Interviewer: The target is an anti-sigma factor antagonist from Negativicutes, and the binder is a 91-residue minibinder.

The target sequence: MHYGDKKEKNGSALTLTLIGKLSVLEAKELSKVVDEELSDVNDLTLDLKELTYVSSAGLRVLLTAQNIMDDAGGTMKLLNVSPFIMDVLKLTGFNKFMNIEN

The starting binder: SAEERLREDDKRRLIIMFKALKEAFRKLRKAMKNGEHKRIIKGHEEAIDEYIEALERKPATAELIEEYFELFEEEVRAIFAFRKELEKEQQ

This is the structural model for those sequences.
């Protein structure tokens, strides 16, 4: 996890709060969480309230997380997506298959 | 298998993502004034058409998925660079 990010787990519900930038280094850190900590998660929430930037590497990790949750029969959602991040998601088509709750 | 299903899901999503990028490039090209930039952007739209056609034709192997995610990431970087060029034109 990038310093300043946080994890909150309650049973099978996991919330990751992403803060600042999801650039190449931060994407690698998130990828470790995605690869190692989702096996017992039914409901994944990414709180993006304080996220200011997402790189293409970050987008790939979000897609991987979505695929893992779909395969497990669980859910994934994005909360509090800023207009700037929403523009990036729309530009890249991620909004067409991501569950976004603002 | 579960692995094969994930690869097919990735392939379908890549096609959706490339189609969104093509539309974004098209809108950007229409807004740009610089003729050379417009020609380069049209080249990106055409390359994306070829990527979509290849994805539709080829089986969803791990190597294909990795290759086309790399191409997608390159196109995302390109569209952001041209959005910055458009901002310069508007100043």
């Amino acid at each position: 996890m990038h310093y300043g990010d946080k994890k909150e787990k309650n049973g099978s519900a996991l919330t990751l709060t992403l803060i600042g930038k999801l650039s190449v280094l931060e994407a690698k850190e998130l990828s470790k969480v995605v690869d190692e900590e989702l096996s017992d998660v039914n409901d994944l929430t990414l709180d993006l309230k304080e996220l200011t930037y997402v790189s293409s590497a970050g987008l790939r990790v979000l897609l991987t997380a979505q695929n893992i949750m779909d395969d497990a029969g669980g859910t994934m959602k994005l909360l509090n997506v800023s207009p700037f991040i929403m523009d990036v998601l729309k530009l890249t088509g991620f909004n067409k298959f991501m569950n976004i709750e603002n | 298998s579960a692995e094969e299903r994930l690869r097919e899901d990735d392939k379908r999503r890549l096609i959706i993502m490339f189609k969104a990028l093509k539309e974004a490039f098209r809108k950007l090209r229409k807004a740009m004034k610089n003729g050379e930039h417009k020609r380069i952007i049209k080249g990106h739209e055409e390359a994306i058409d070829e990527y979509i056609e290849a994805l539709e034709r080829k089986p969803a192997t791990a190597e294909l998925i990795e290759e086309y995610f790399e191409l997608f990431e390159e196109e995302v970087r390109a569209i952001f660079a041209f959005r910055k060029e458009l901002e310069k034109e508007q100043q």

What is the site like?

Designer: It is mostly helical. The target's L63, L91, F94 and F97 offer a hydrophobic surface, accompanied by polar S56 and N67 and charged R60, D70, D71 and D87. The binder meets it with helices 1 and 3. All structures and binding outcomes here are computed predictions, not measurements.

Interviewer: The first trial pairs the binder mutations R13->L and V76->L. R13 touches the target's L63 and F97, hydrogen-bonds to N67 and forms a salt bridge with D70, while V76 rests against the target's S56. What is the expected outcome?

Designer: Probably much weaker binding, so the start remains the current lead. The variant cannot be placed reliably on the target. Leucine cannot make arginine's polar bonds, but either mutation could be responsible.

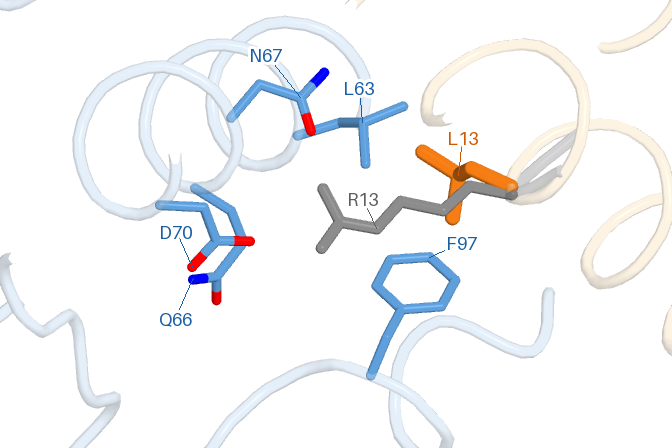
R13->L, overlaid on the earlier pose, with the old side chain gray, the new one orange and target residues L63, N67, D70 and F97 blue. Throughout, dashed lines are the polar contacts of just the one model drawn; the text follows the consensus of the predictions, so the two can differ.

Interviewer: The binder's E73 lies against the target's S56 and forms a salt bridge with R60. Would you keep E73->H or drop it?

Designer: Drop it; predicted binding suffers. No dependable bound arrangement emerges, perhaps because histidine lacks the negative charge that pairs with R60.

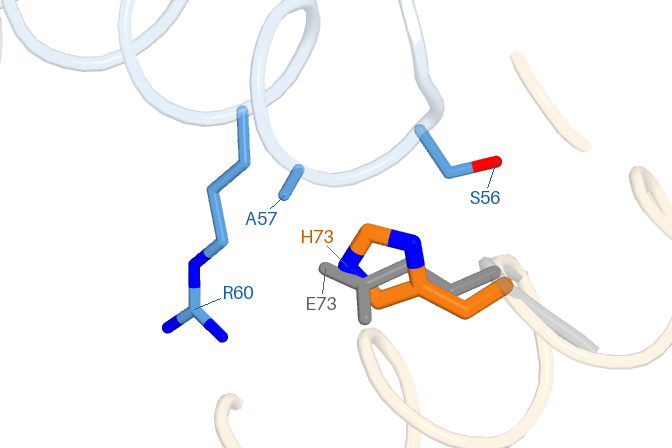
E73->H beside the target's S56, A57 and R60.

Interviewer: A24, on binder helix 1, just grazes the target's L91. Does A24->W reduce predicted affinity?

Designer: Yes, it seems to decrease, and the binder's placement becomes uncertain. Tryptophan may be too bulky for the space around this alanine.

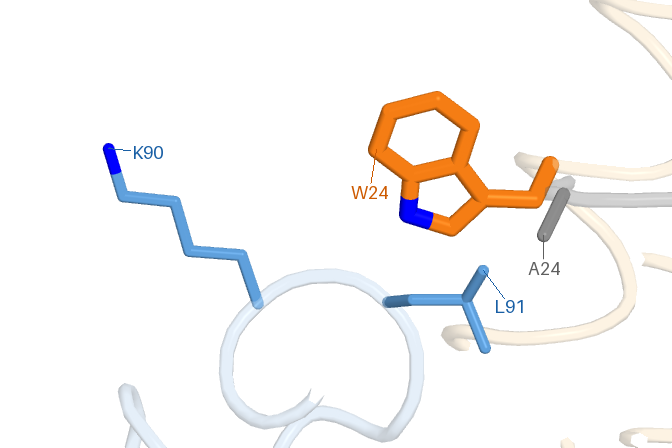
A24->W near the target's K90 and L91.

Interviewer: What is expected of L6->N with R13->W? The binder's L6 leans on the target's D71, and R13 bonds with the target's N67 and D70.

Designer: Probably greatly diminished binding. There is no trustworthy complex to inspect. Losing leucine's packing or arginine's charge could each matter, and this trial cannot separate them.

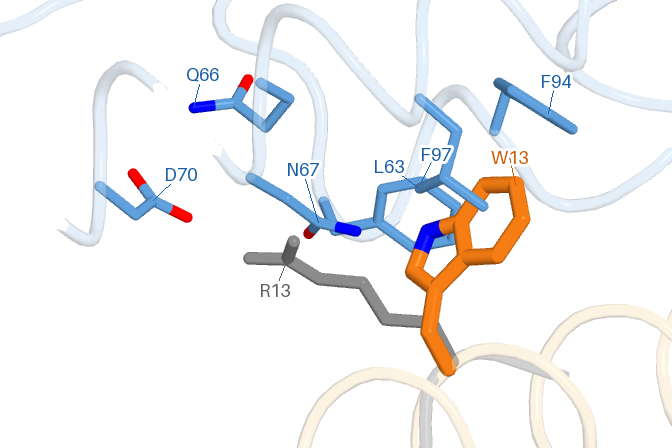
R13->W, overlaid on the earlier pose, among the target's L63, N67, D70, F94 and F97.

Interviewer: F69, on binder helix 3, sits against the target's R60 and L63. Would you keep F69->L?

Designer: Keep it; predicted binding improves greatly, making this the current lead. L69 still touches R60, though no longer L63. The contacts alone don't explain the gain, but a smaller hydrophobic side chain may let the helix settle more comfortably.

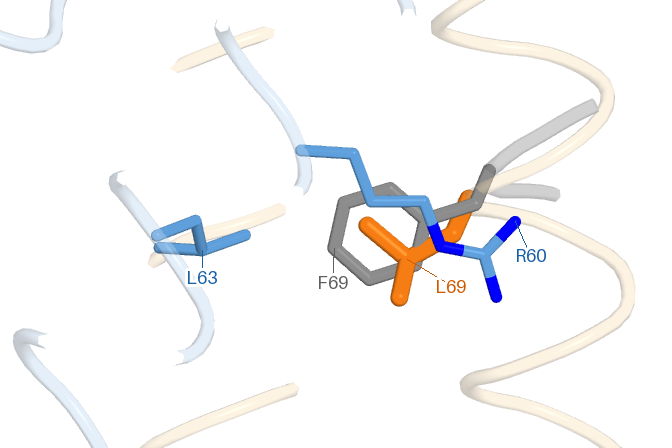
F69->L with the target's R60 and L63.

Interviewer: In this lead, the binder's E73 contacts the target's S56 and R60, keeping its salt bridge. Does E73->L reduce modelled affinity?

Designer: Yes, it seems to fall sharply, and the binder finds no convincing position. In this background, the charge pairing with R60 may be hard to spare.

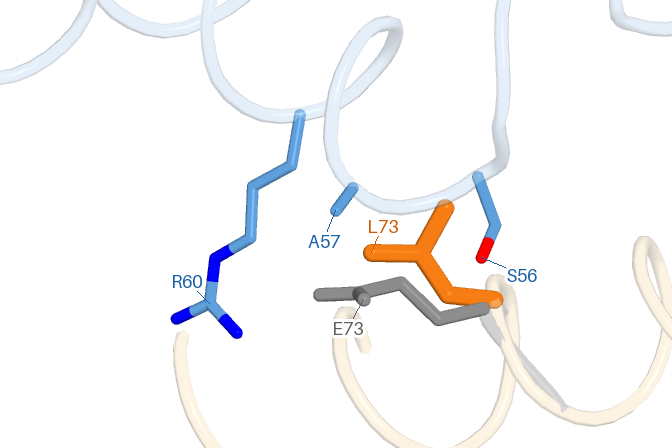
E73->L, overlaid on the earlier pose, by the target's S56, A57 and R60.

Interviewer: Suppose E73->L comes with L6->A, shortening the binder leucine that meets the target's D71. What is the expected outcome?

Designer: Probably far weaker binding than the current lead. The docking is again unresolved, so alanine at position 6 offers no apparent rescue.

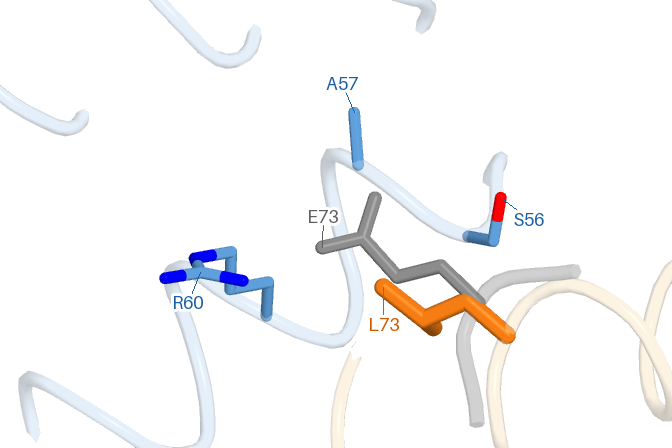
E73->L in the paired variant, with the target's S56, A57 and R60.

Interviewer: And L6->A alone, changing only that neighbour of the target's D71: keep or drop?

Designer: Drop it; computed binding suffers badly. Alanine only brushes D71. Elsewhere, the binder's A20 loses the target's T92, and its R77 loses a hydrogen bond to the target's S56. Leucine's reach may help seat the whole binder.

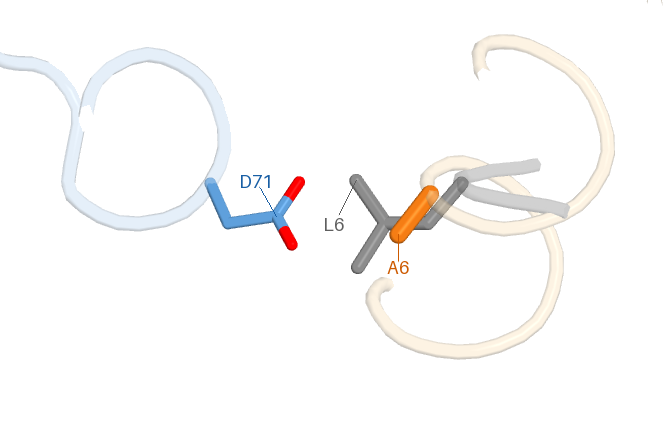
L6->A next to the target's D71.

Interviewer: The binder's V76 rests against the target's S56. Does V76->H reduce predicted affinity?

Designer: Yes, it seems to drop steeply, leaving no reliable bound structure. Histidine is larger and more polar, and this spot may be tight. The earlier leucine variant fits that reading, though it carries another mutation.

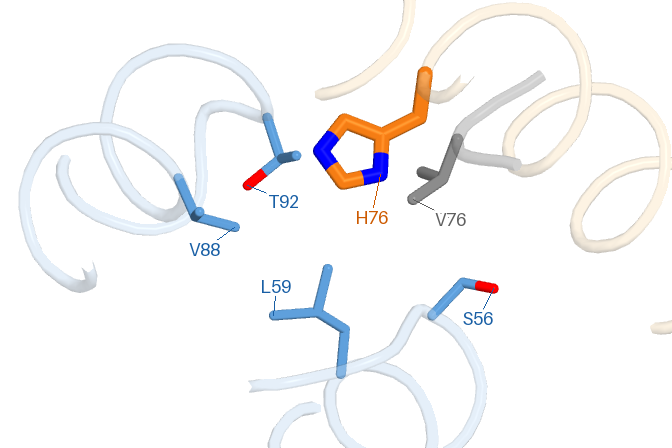
V76->H amid the target's S56, L59, V88 and T92.

Interviewer: Next along helix 3, R77 hydrogen-bonds to the target's S56. What is the expected outcome of R77->D?

Designer: Probably improved binding, and it joins F69->L in the current lead. Aspartate also hydrogen-bonds to S56. A short hydrogen-bond acceptor may suit the serine better, and negative charge may be more welcome near the target's R60.

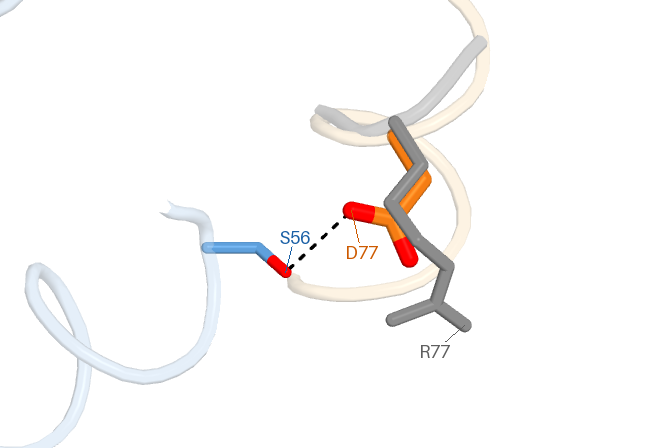
R77->D with the target's S56.

Interviewer: M17, on binder helix 1, nestles among the target's L63, F94 and F97. Would you keep M17->Q?

Designer: Drop it; predicted binding suffers greatly. Glutamine retains those neighbours, reaches the target's G93 and hydrogen-bonds to the backbone of T92, yet burying a polar amide in this greasy patch probably costs more than it returns. The binder's D10 also comes close to the target's like-charged D71, and its A20 loses contact with T92. Extra contacts need not mean a better interface.

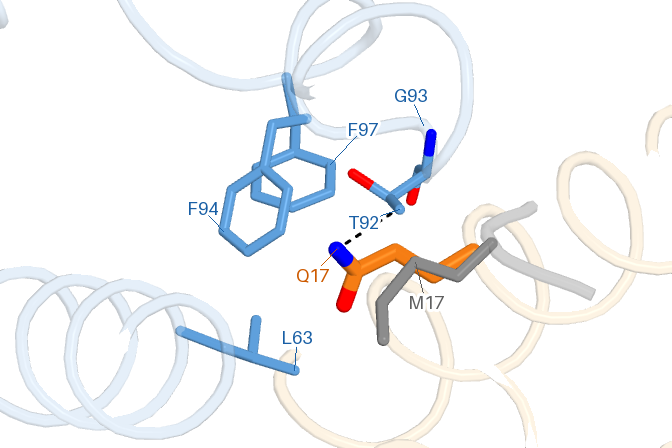
M17->Q among the target's L63, T92, G93, F94 and F97.

Interviewer: E73->D preserves the charge of the binder glutamate that touches the target's S56 and pairs with R60. Does it reduce computed affinity?

Designer: Yes, it seems to decrease a great deal, with no settled placement. Aspartate is a carbon shorter, so reach and packing probably matter here, beyond charge alone.

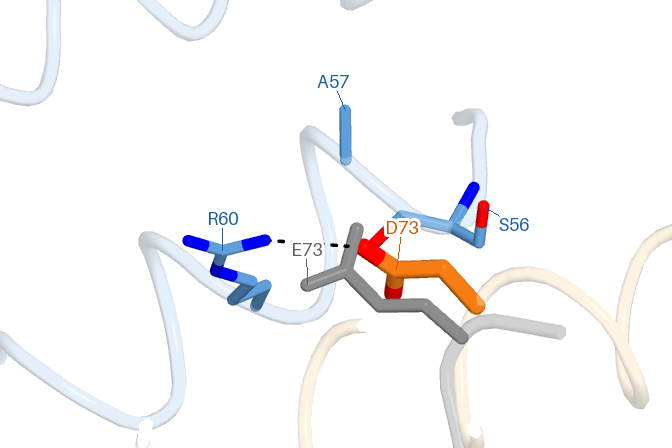
E73->D beside the target's S56, A57 and R60.

Interviewer: What is expected of D77->G, at the binder aspartate that hydrogen-bonds to the target's S56?

Designer: Probably much poorer binding, so D77 stays. Glycine makes no lasting contact with the target. The missing hydrogen bond is a likely cause, and glycine may also loosen the helix.

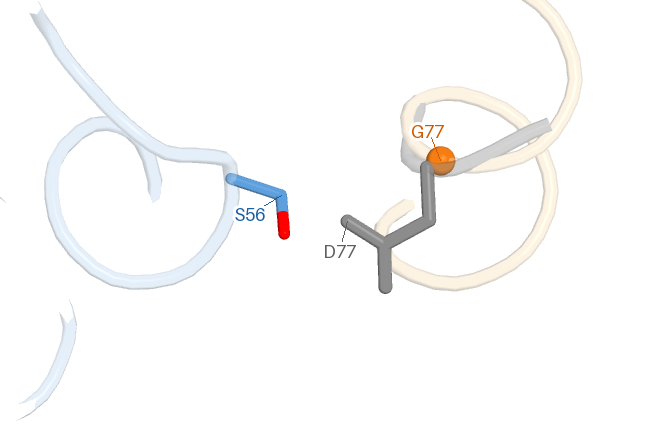
D77->G near the target's S56.

Interviewer: Now take D9->R with E73->L. The binder's D9 has no stable target contact, while E73 meets the target's S56 and R60. Keep or drop?

Designer: Keep it; predicted binding improves, and both mutations enter the current lead. R9 forms a salt bridge with the target's D71, and L73 lies against S56 and R60. The binder's E70 now pairs with R60, and its L69 reaches the target's L63, although some contacts with the target's T92 and F94 disappear.

E70 may be taking over the charge pairing while leucine supplies packing. This variant differs from the lone E73->L trial by both R9 and D77, so no single mutation can be credited with the reversal.

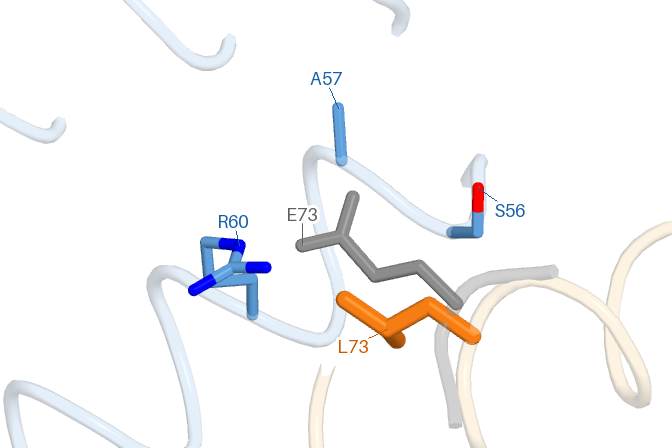
E73->L in the variant carrying D9->R, with the target's S56, A57 and R60.

Interviewer: The binder's R83 forms a salt bridge with the target's D87 and touches L91. Does R83->T reduce predicted affinity?

Designer: No, it seems steady, and the current lead keeps R83. Threonine makes no consistent contact, but the binder's I79 now meets L91, which may compensate. The salt bridge may also add little if it is exposed to water.

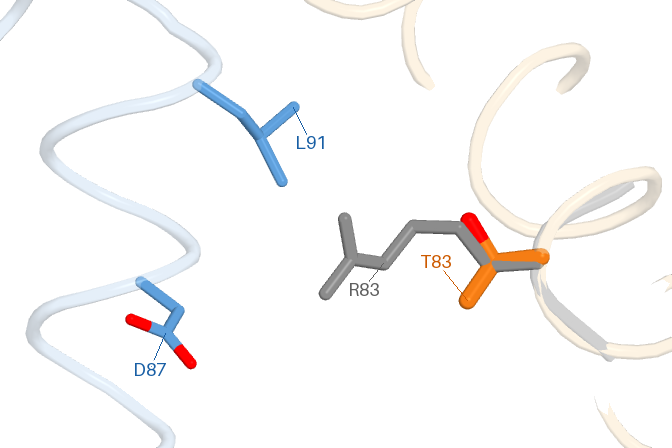
R83->T by the target's D87 and L91.

Interviewer: The binder's R13 still bonds with the target's N67 and D70 and lies against F97. What is the expected outcome of R13->P?

Designer: Probably diminished binding, so R13 stays. Proline holds no lasting target contact, and the binder's L6 slips off the target's D71. Besides removing arginine's bonds, proline may distort helix 1.

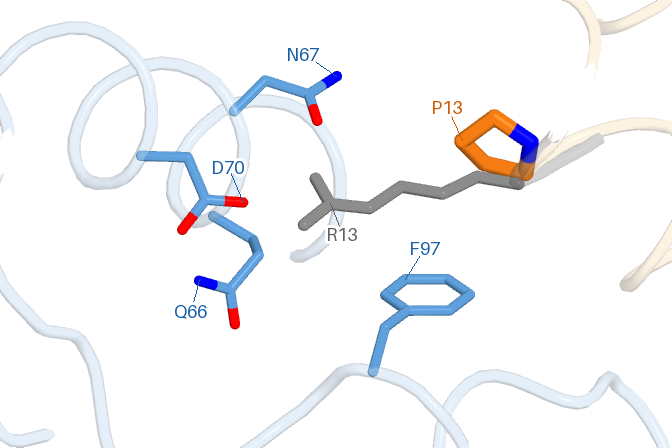
R13->P with the target's Q66, N67, D70 and F97.

Interviewer: Would you keep L73->F with K84->E? The binder's L73 touches the target's S56 and R60, and K84 has no regular partner on the target.

Designer: Either way; modelled binding hardly shifts, and the current lead stands. F73 keeps those contacts and extends to the target's L59, L63 and F94, while E84 stays unengaged. The binder's L69 loses R60 and L63, so the ring may simply be taking over its neighbour's role, though the mutations are not tested separately.

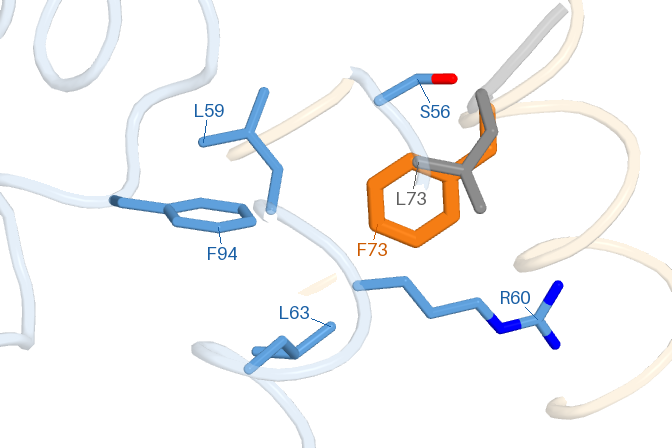
L73->F among the target's S56, L59, R60, L63 and F94.

Interviewer: The binder's E66 forms a salt bridge with the target's R60. Does E66->W reduce predicted affinity?

Designer: No, it seems about the same, and E66 stays. Tryptophan doesn't consistently engage the target. The binder's E70 may be enough to satisfy R60.

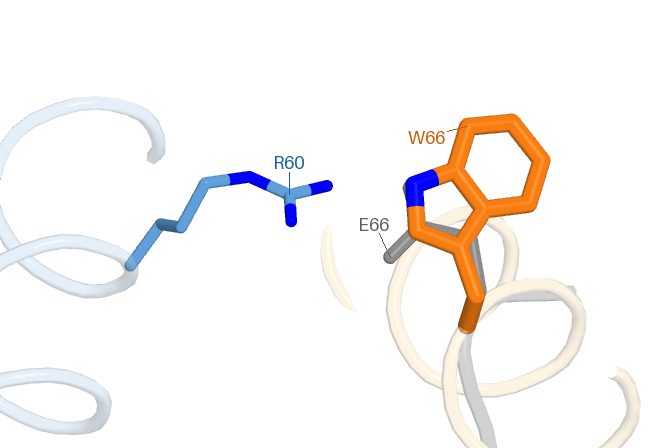
E66->W near the target's R60.

Interviewer: Which design comes out best overall?

Designer: The one carrying D9->R, F69->L, E73->L and R77->D. It is predicted to bind far better than the start, with a confidently modelled interface.

Its sequence: SAEERLRERDKRRLIIMFKALKEAFRKLRKAMKNGEHKRIIKGHEEAIDEYIEALERKPATAELIEEYLELFLEEVDAIFAFRKELEKEQQ

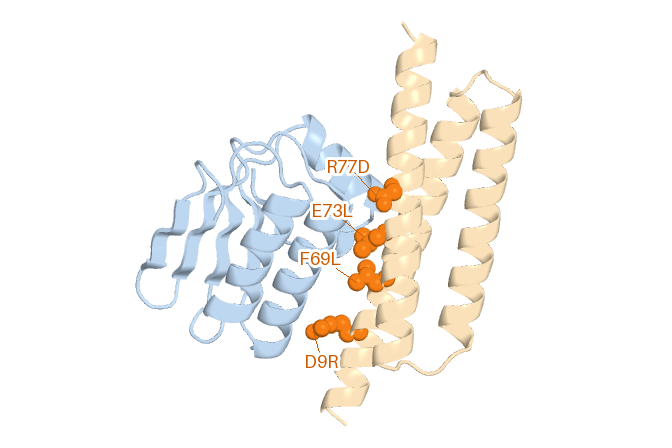
The whole final complex, with the target pale blue, the binder pale orange and side chains that differ from the start as orange spheres.

Interviewer: So what does this target want from a binder?

Designer: On binder helix 1, the predictions favor hydrophobic M17 against the target's L63, F94 and F97, and R13 bonding with the target's N67 and D70. They favor leucine's length at position 6, beside the target's D71. Arginine at 9 pairs with that same aspartate, though its benefit is seen only in combination.

On helix 3, they favor leucine over phenylalanine at 69, compact valine at 76, and aspartate at 77 to hydrogen-bond with the target's S56. Position 73 depends on its surroundings: glutamate is preferred in the earlier leads, while leucine or phenylalanine fits in designs with R9 and D77, where E70 supplies an acidic partner for the target's R60. The salt bridges from the binder's E66 and R83 each look dispensable on their own.

The predictions argue against a polar amide at 17, bulky residues at 24 or 76, shortening the side chains at 6 or 73, and proline or glycine in place of helical residues that bond to the target.